Q: How does a nanobody grip a surface where greasy side chains sit among polar and charged ones, with loop backbone exposed alongside?

A: It has to cover the nonpolar parts without stranding polar groups that would otherwise bond to water. The target here is holo-ACP synthase from a Chloroflexota bacterium. All structures and binding effects are model predictions, and experiments might show otherwise.

Q: The target sequence is: MPQPSGWGAGNTRQTKSPVTQHMDRLEVRTGIDLVRLAEFQHSLQDGGEALLRRLFHPSEVQGASVERLAGIFAAKEAAYKALSLPKGDWHVIEIRYTPDGKPSLAFGPEYDASRVVSCDLSISHHGEYVVASVVALLRA

The starting nanobody is: QVQLQESGGGLVQPGGSLRLSCAASGSVSSIVLTGWYRQPPGKQREWVATIFSDGGTSYADSVKGRFAISRDNAKNTVYLQMNDLKPEDTAVYYCNAVTFNSRSWGQGTQVTVSS

Structure prediction before any mutation:
């Protein structure tokens, strides 16, 4: 009685392929930041151009409303929390907007993003507040 | 690269009104906020009011309800409407504008409230 070709044929699925093992070592990080718009406005009037330069790239300020600047600031704070970025270095990240208003996060060349598999961002505002959330998927 | 010129100051009796103007020229599209400050006789310059590029406004407690800041984008001019003026409002009033690169000041306009 001939057997169908064998069930005993090795499938290298016992196989710990590097890709499978690599994906098993993913880490999810999150960050969130809430900004009261009035407090951010007060900081801008007090700090002026020195604060703008400390917190933002020129591209982020050009044509931006103060509400958008508050959102960018919140996004950088959220990214700082999610990615454990160097304290006090607000330029390691640039927040960019598509024409339809969707924000995205770009890393500067000085930041080693090799461990970052994916990173996403959302910014919302209502009334007195702006909130930003960052979720990142990192390789361990 | 922003030039500012104040006008509209003068002598007024207590309870009176004045409207100050701050006309801007140069790189006006780069302005993030415009503020009014004042320097009373013998005192340091103090903040009065701010208008932001998105139209938001903020006021010092001493002028809330009496002063109103506004902007006419067609004229590139920021106004300070001052009502119910008091002797303690006597000062040289300055406007300034903040961009990414600088904070620019006008020369000031004198407001004197005298009984």
């Amino acid at each position: 009685m001939p057997q169908p070709s064998g069930w005993g044929a090795g499938n290298t699925r016992q196989t710990k392929s590097p890709v499978t093992q690599h994906m098993d070592r993913l880490e999810v990080r999150t960050g969130i930041d809430l900004v009261r718009l009035a407090e951010f406005q007060h900081s801008l009037q007090d700090g002026g151009e020195a604060l703008l330069r400390r917190l933002f790239h020129p591209s982020e300020v050009q044509g931006a409303s103060v509400e958008r600047l508050a959102g960018i600031f919140a996004a950088k704070e959220a990214a700082y929390k999610a990615l454990s970025l160097p304290k006090g270095d607000w330029h390691v990240i640039e927040i960019r907007y598509t024409p339809d208003g969707k924000p995205s996060l770009a890393f500067g060349p000085e930041y080693d993003a090799s461990r970052v598999v994916s990173c996403d961002l959302s910014i919302s505002h209502h009334g007195e507040y702006v909130v930003a959330s960052v979720v990142a998927l990192l390789r361990a | 690269q922003v030039q500012l010129q104040e006008s509209g100051g003068g002598l007024v009796q207590p309870g009176g009104s004045l409207r100050l103007s701050c006309a801007a020229s140069g790189s006006v599209s780069s302005i993030v906020l415009t503020g009014w400050y004042r320097q009373p006789p013998g005192k340091q310059r103090e903040w009065v009011a701010t208008i932001f590029s998105d139209g938001g406004t903020s006021y010092a407690d001493s002028v809330k309800g009496r002063f109103a800041i506004s902007r006419d984008n067609a004229k590139n001019t920021v106004y300070l409407q001052m009502n119910d003026l008091k002797p303690e409002d006597t000062a040289v009033y300055y406007c300034n504008a903040v961009t990414f690169n600088s904070r620019s000041w006008g020369q000031g306009t004198q407001v004197t409230v005298s009984s």

Numbering runs sequentially along each chain, with no antibody scheme, and every substitution is in the binder. What does F to Y at position 52, in CDR2, do?

A: It is strongly disfavored by the calculation. The binder's F52 rests against the target's Q41 and V66, whereas the tyrosine variant cannot be placed reliably. The added hydroxyl may lack room or a partner.

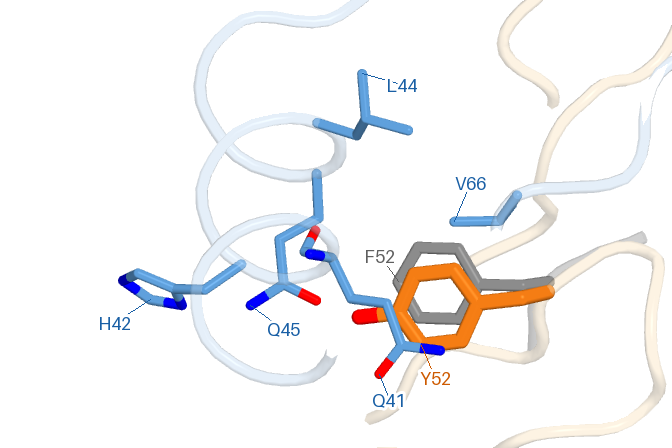
F to Y at position 52, overlaid on the earlier pose near target Q41, L44 and V66, with the old side chain gray, the new one orange and target residues blue. Throughout, dashed lines are the polar contacts of just the one model drawn; some don't hold up in repeat predictions, and the text doesn't count them.

Q: What about L to F at position 33, in CDR1, with S to N at position 53, in CDR2?

A: The pair is predicted to boost binding greatly and becomes the incumbent. Leucine touches the target's L44, while F33 covers both L44 and Q45. Serine only grazes the target's A64–V66 loop, while N53 lies against S65 and hydrogen-bonds to the backbone of A64 and V66. The binder's D54 also gains a bond to target Q41, and its R103 loses one to Q45. A broader ring and a longer polar reach both plausibly contribute, but their shares are unknown.

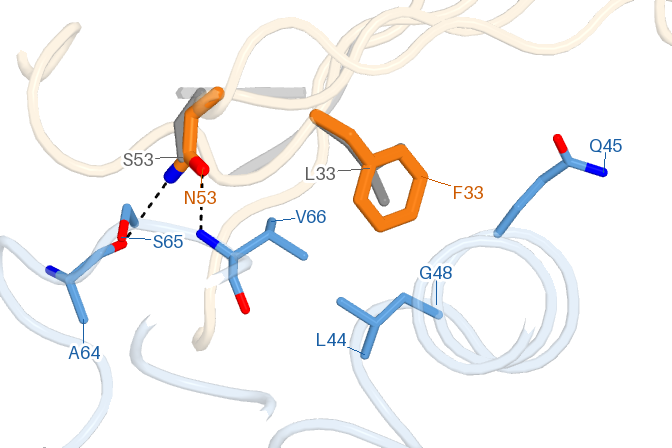
L to F at position 33 and S to N at position 53, with target L44, Q45 and A64–V66.

Q: And F to L at position 100, in CDR3?

A: That variant ranks far worse. F100 lies against the target's L52, R53, H57, P58 and V61. Leucine keeps these except H57, and retains the backbone bond to R53. Being hydrophobic is apparently insufficient without the ring's breadth.

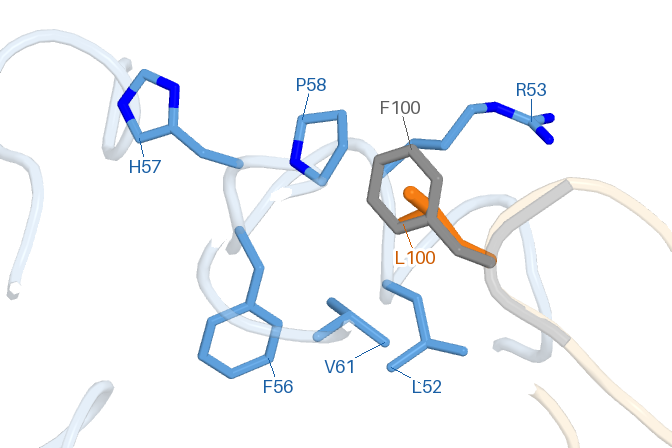
F to L at position 100, with target L52, R53, H57, P58 and V61.

Q: How does N to L at position 53 fare with F to M at position 100?

A: A much weaker binder is expected. Methionine reaches the same target residues as phenylalanine, but leucine has no amide to bond with the loop and shifts to target G63. The binder's D54 also loses its bonds to target Q41 and E67, though some contacts form elsewhere. Lost polar pairing is a plausible cause, but methionine may also fit less well than a ring.

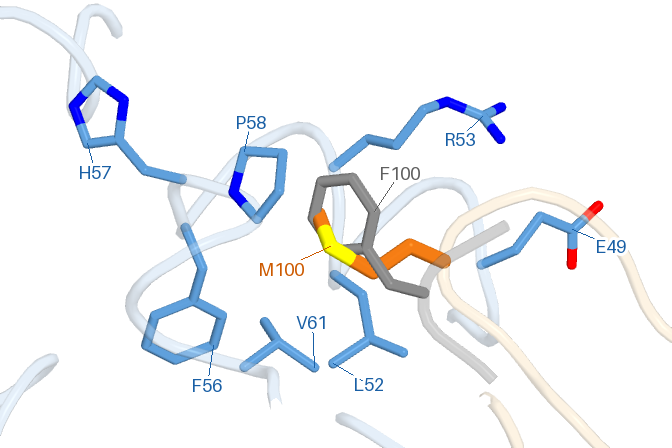
F to M at position 100, with target L52, R53, H57, P58 and V61.

Q: Suppose N to Y at position 53 comes with F to V at position 100?

A: This is expected to hurt badly, and no dependable binding arrangement emerges. Tyrosine may crowd the target loop that asparagine bonds to, and valine may be too short to span the target's L52 to V61 patch.

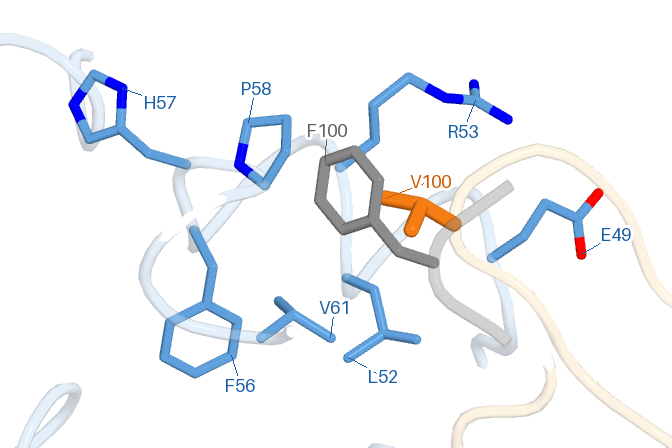
F to V at position 100, with target L52, R53, P58 and V61.

Q: What follows from D to R at position 54, in CDR2?

A: It is predicted to diminish binding sharply. D54 touches the target's V66 and bonds to Q41 and the E67 backbone. With arginine the placement is uncertain, perhaps because a long, positive side chain is hard to accommodate there.

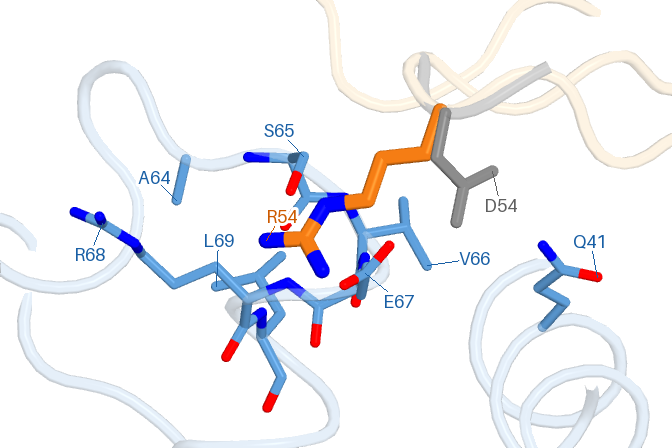
D to R at position 54, overlaid on the earlier pose near target Q41, V66, E67 and R68.

Q: What of V to Q at position 98, in CDR3?

A: The calculation disfavors it heavily. Valine sits against the target's G48 and E49. Glutamine keeps G48 and hydrogen-bonds to E49, but the binder's V32 loses touch with target L52. The new bond apparently cannot repay the loss of a compact nonpolar fit.

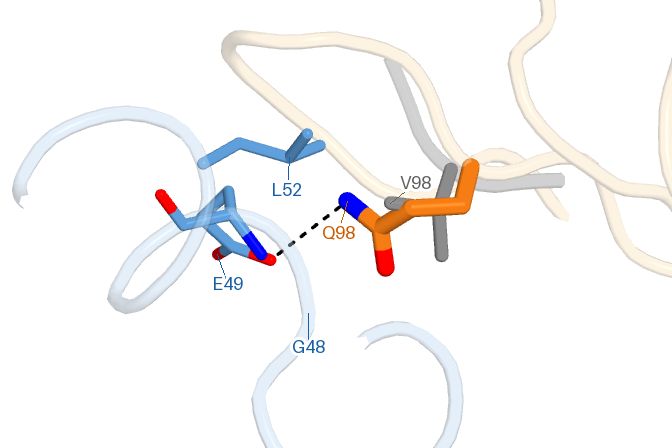
V to Q at position 98, with target G48, E49 and L52.

Q: How about F to H at position 33 with N to Q at position 53?

A: They rank far below the incumbent, and the model cannot settle on a pose. Histidine is a more polar cover for the target's L44 and Q45, and glutamine's extra carbon could carry the amide past its backbone partners. Either might be responsible.

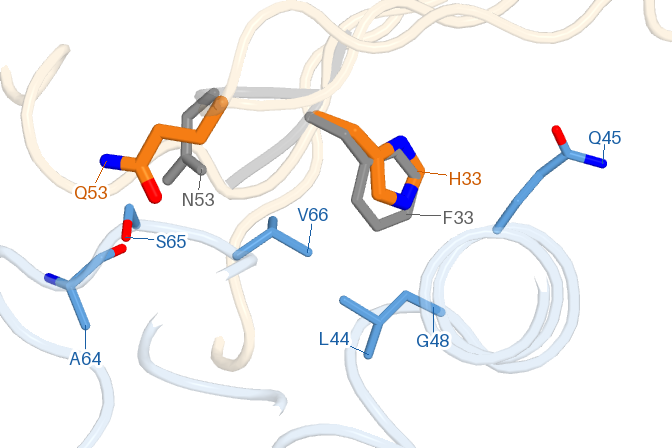
F to H at position 33 and N to Q at position 53, overlaid on the earlier pose near target L44, Q45 and A64–V66.

Q: And N to T at position 53 alone?

A: Binding is predicted to diminish greatly. Threonine only brushes the target's A64 and S65, losing asparagine's backbone bonds, and the binder's D54 lets go of target Q41. This isolates position 53 and suggests that a short hydroxyl cannot replace the amide.

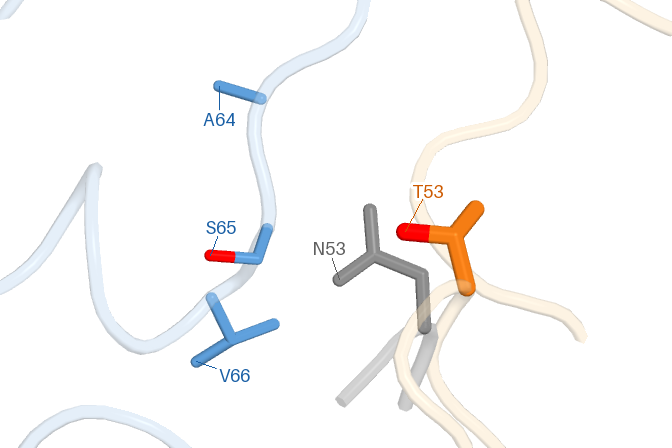
N to T at position 53, with target A64, S65 and V66.

Q: What does S to R at position 102, in CDR3, bring?

A: It is expected to hurt considerably. Serine skims the target's E49 and R53, and arginine only skims E49, forming no salt bridge. Elsewhere, the binder's T50 loses its bond to target Q45, and its N53 loses one to V66. The local contacts do not explain so large an effect.

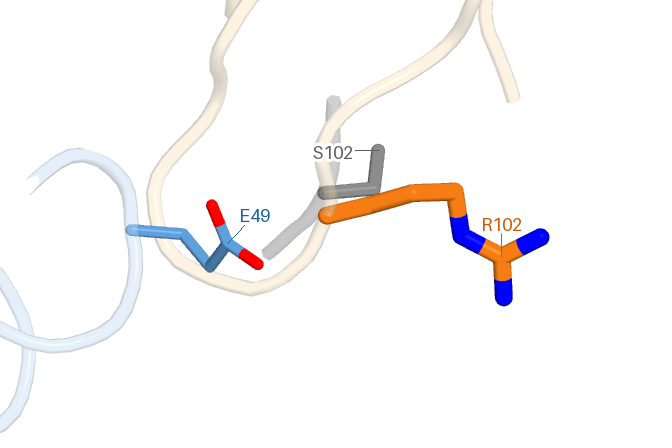
S to R at position 102, with target E49.

Q: And F to W at position 33 with S to P at position 102?

A: This variant ranks much worse, with no trustworthy pose. Tryptophan may be too large for phenylalanine's place on the target's L44 and Q45, or proline may distort CDR3.

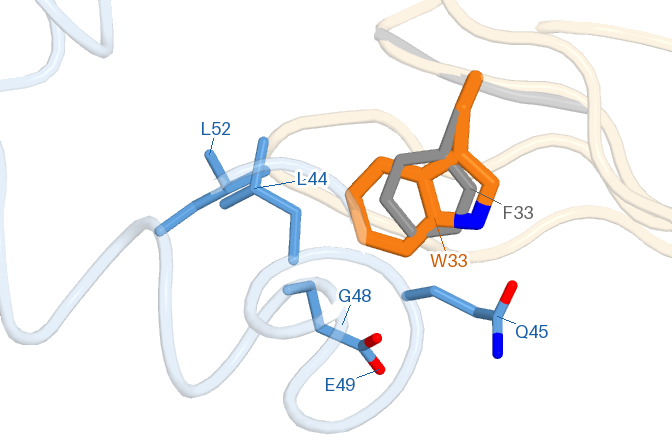
F to W at position 33, overlaid on the earlier pose near target L44, Q45 and L52.

Q: What happens with F to N at position 100?

A: A far weaker binder is predicted. Of the target patch that phenylalanine covers, only V61 stays in contact, and the backbone bond to R53 goes too. A small polar amide seems a poor match for this broad, largely nonpolar surface.

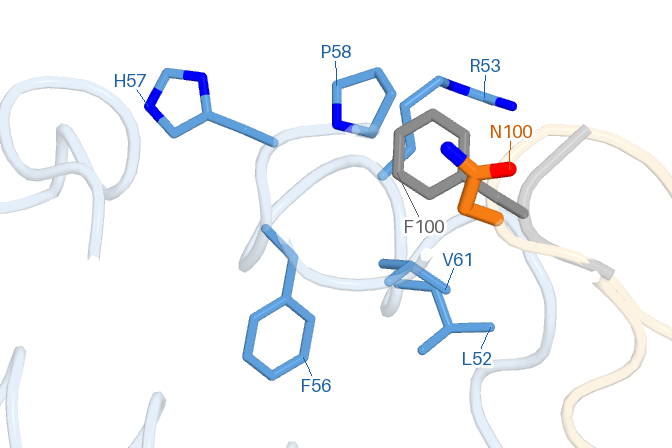
F to N at position 100, with target L52, R53, P58 and V61.

Q: What if F to N at position 100 is joined by N to D at position 101, also in CDR3?

A: That too is strongly disfavored against the incumbent. N100 again reaches only the target's V61. Position 101 bonds to target R53 through its backbone with either side chain, so the added charge finds no new partner. The binder's D54 also loses its bond to target E67.

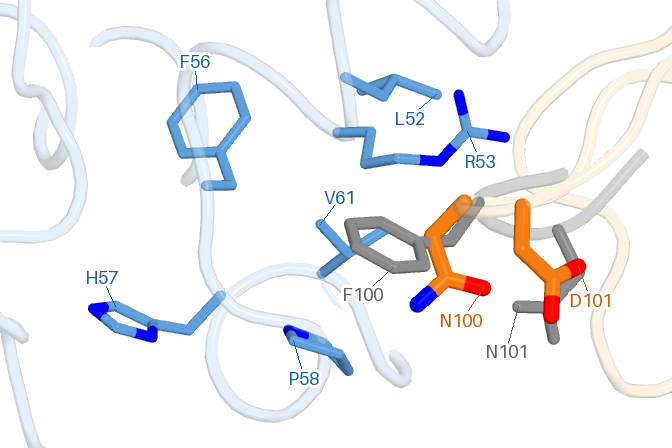
F to N at position 100 and N to D at position 101, with target R53, P58 and V61.

Q: How does D to G at position 54 fare with F to Y at position 100?

A: The calculation favors it, and it becomes the incumbent. Y100 keeps phenylalanine's contacts, adds the target's F56 and hydrogen-bonds to that residue's backbone. G54 gives up aspartate's bonds and merely grazes target S65. Meanwhile the binder's N53 now pairs with target V66 backbone to backbone, and its F52 reaches target L44. The hydroxyl may anchor the ring and glycine may let CDR2 settle, but neither is tested alone.

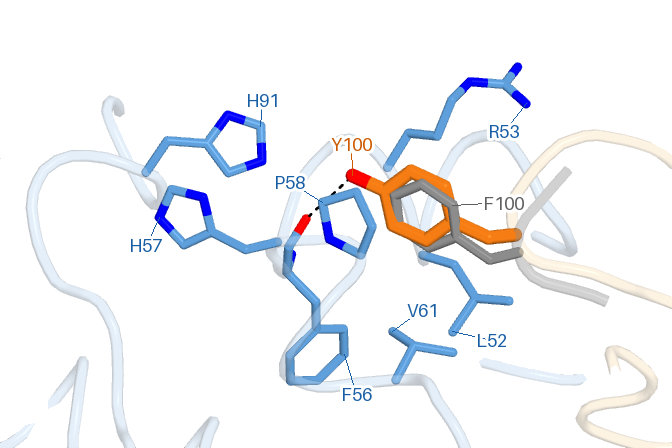
F to Y at position 100, with target L52, R53, F56, H57, P58 and V61.

Q: What about F to I at position 52 with N to Y at position 53?

A: They are expected to hurt severely, and the pose becomes unreliable. Isoleucine replaces the ring lying on the target's Q41, L44 and V66, while tyrosine removes the amide beside A64. Poorer coverage, crowding or both could be involved.

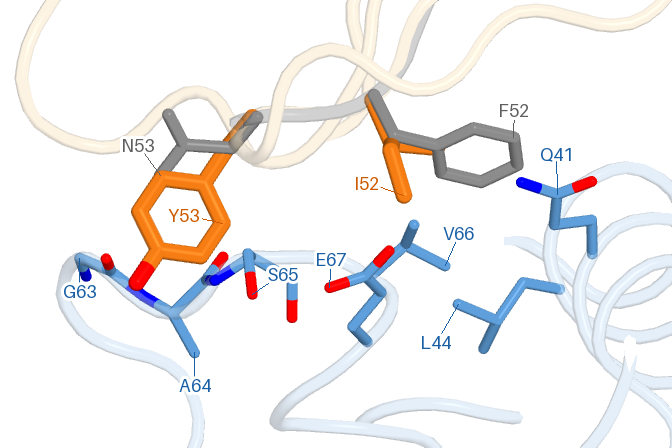
F to I at position 52 and N to Y at position 53, overlaid on the earlier pose near target Q41, L44, A64 and V66.

Q: And S to I at position 58, in CDR2?

A: It is predicted to boost binding and is kept. Serine hardly reaches the target's Q41 and Q45, while isoleucine nestles against both and H42. In the binder's framework, Y37 gains a bond to target Q45 and W47 gains contact with H42. The branched side chain probably fills a gap along this helix, where even polar residues offer carbon surfaces.

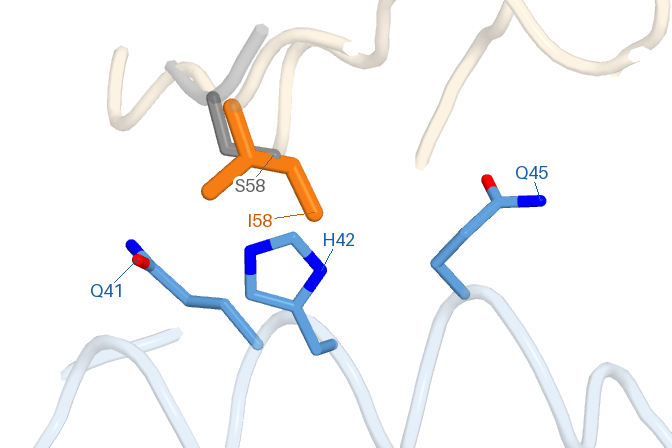
S to I at position 58, with target Q41, H42 and Q45.

Q: Which design is best overall?

A: The one carrying L to F at position 33, S to N at position 53, D to G at position 54, S to I at position 58 and F to Y at position 100. It ranks far better than the start, with a confidently predicted interface.

Its sequence is: QVQLQESGGGLVQPGGSLRLSCAASGSVSSIVFTGWYRQPPGKQREWVATIFNGGGTIYADSVKGRFAISRDNAKNTVYLQMNDLKPEDTAVYYCNAVTYNSRSWGQGTQVTVSS

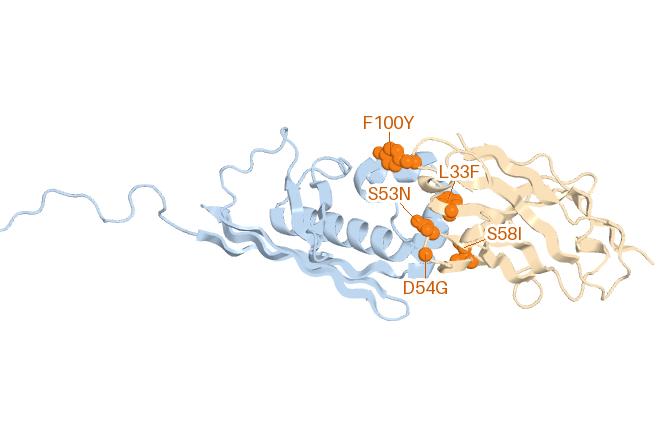
The final complex, with the target pale blue, the binder pale orange and side chains that differ from the start as orange spheres.

Q: What does this target want from a binder?

A: The predictions favor an aromatic ring at binder position 100 across the target's L52 to V61 patch, with tyrosine also bonding to backbone. They favor F33, F52 and I58 against the target's Q41 to Q45 helix, with the binder's Y37, W47 and T50 bonding to Q45. Asparagine at position 53 suits the target's loop backbone, compact valine at position 98 suits its G48 and E49, and glycine is accommodated at position 54.

They disfavor nonaromatic residues at position 100, tyrosine at 52, threonine at 53, glutamine at 98 and arginine at 54 or 102. Histidine and tryptophan at position 33 also look unpromising, though each appears only alongside another substitution.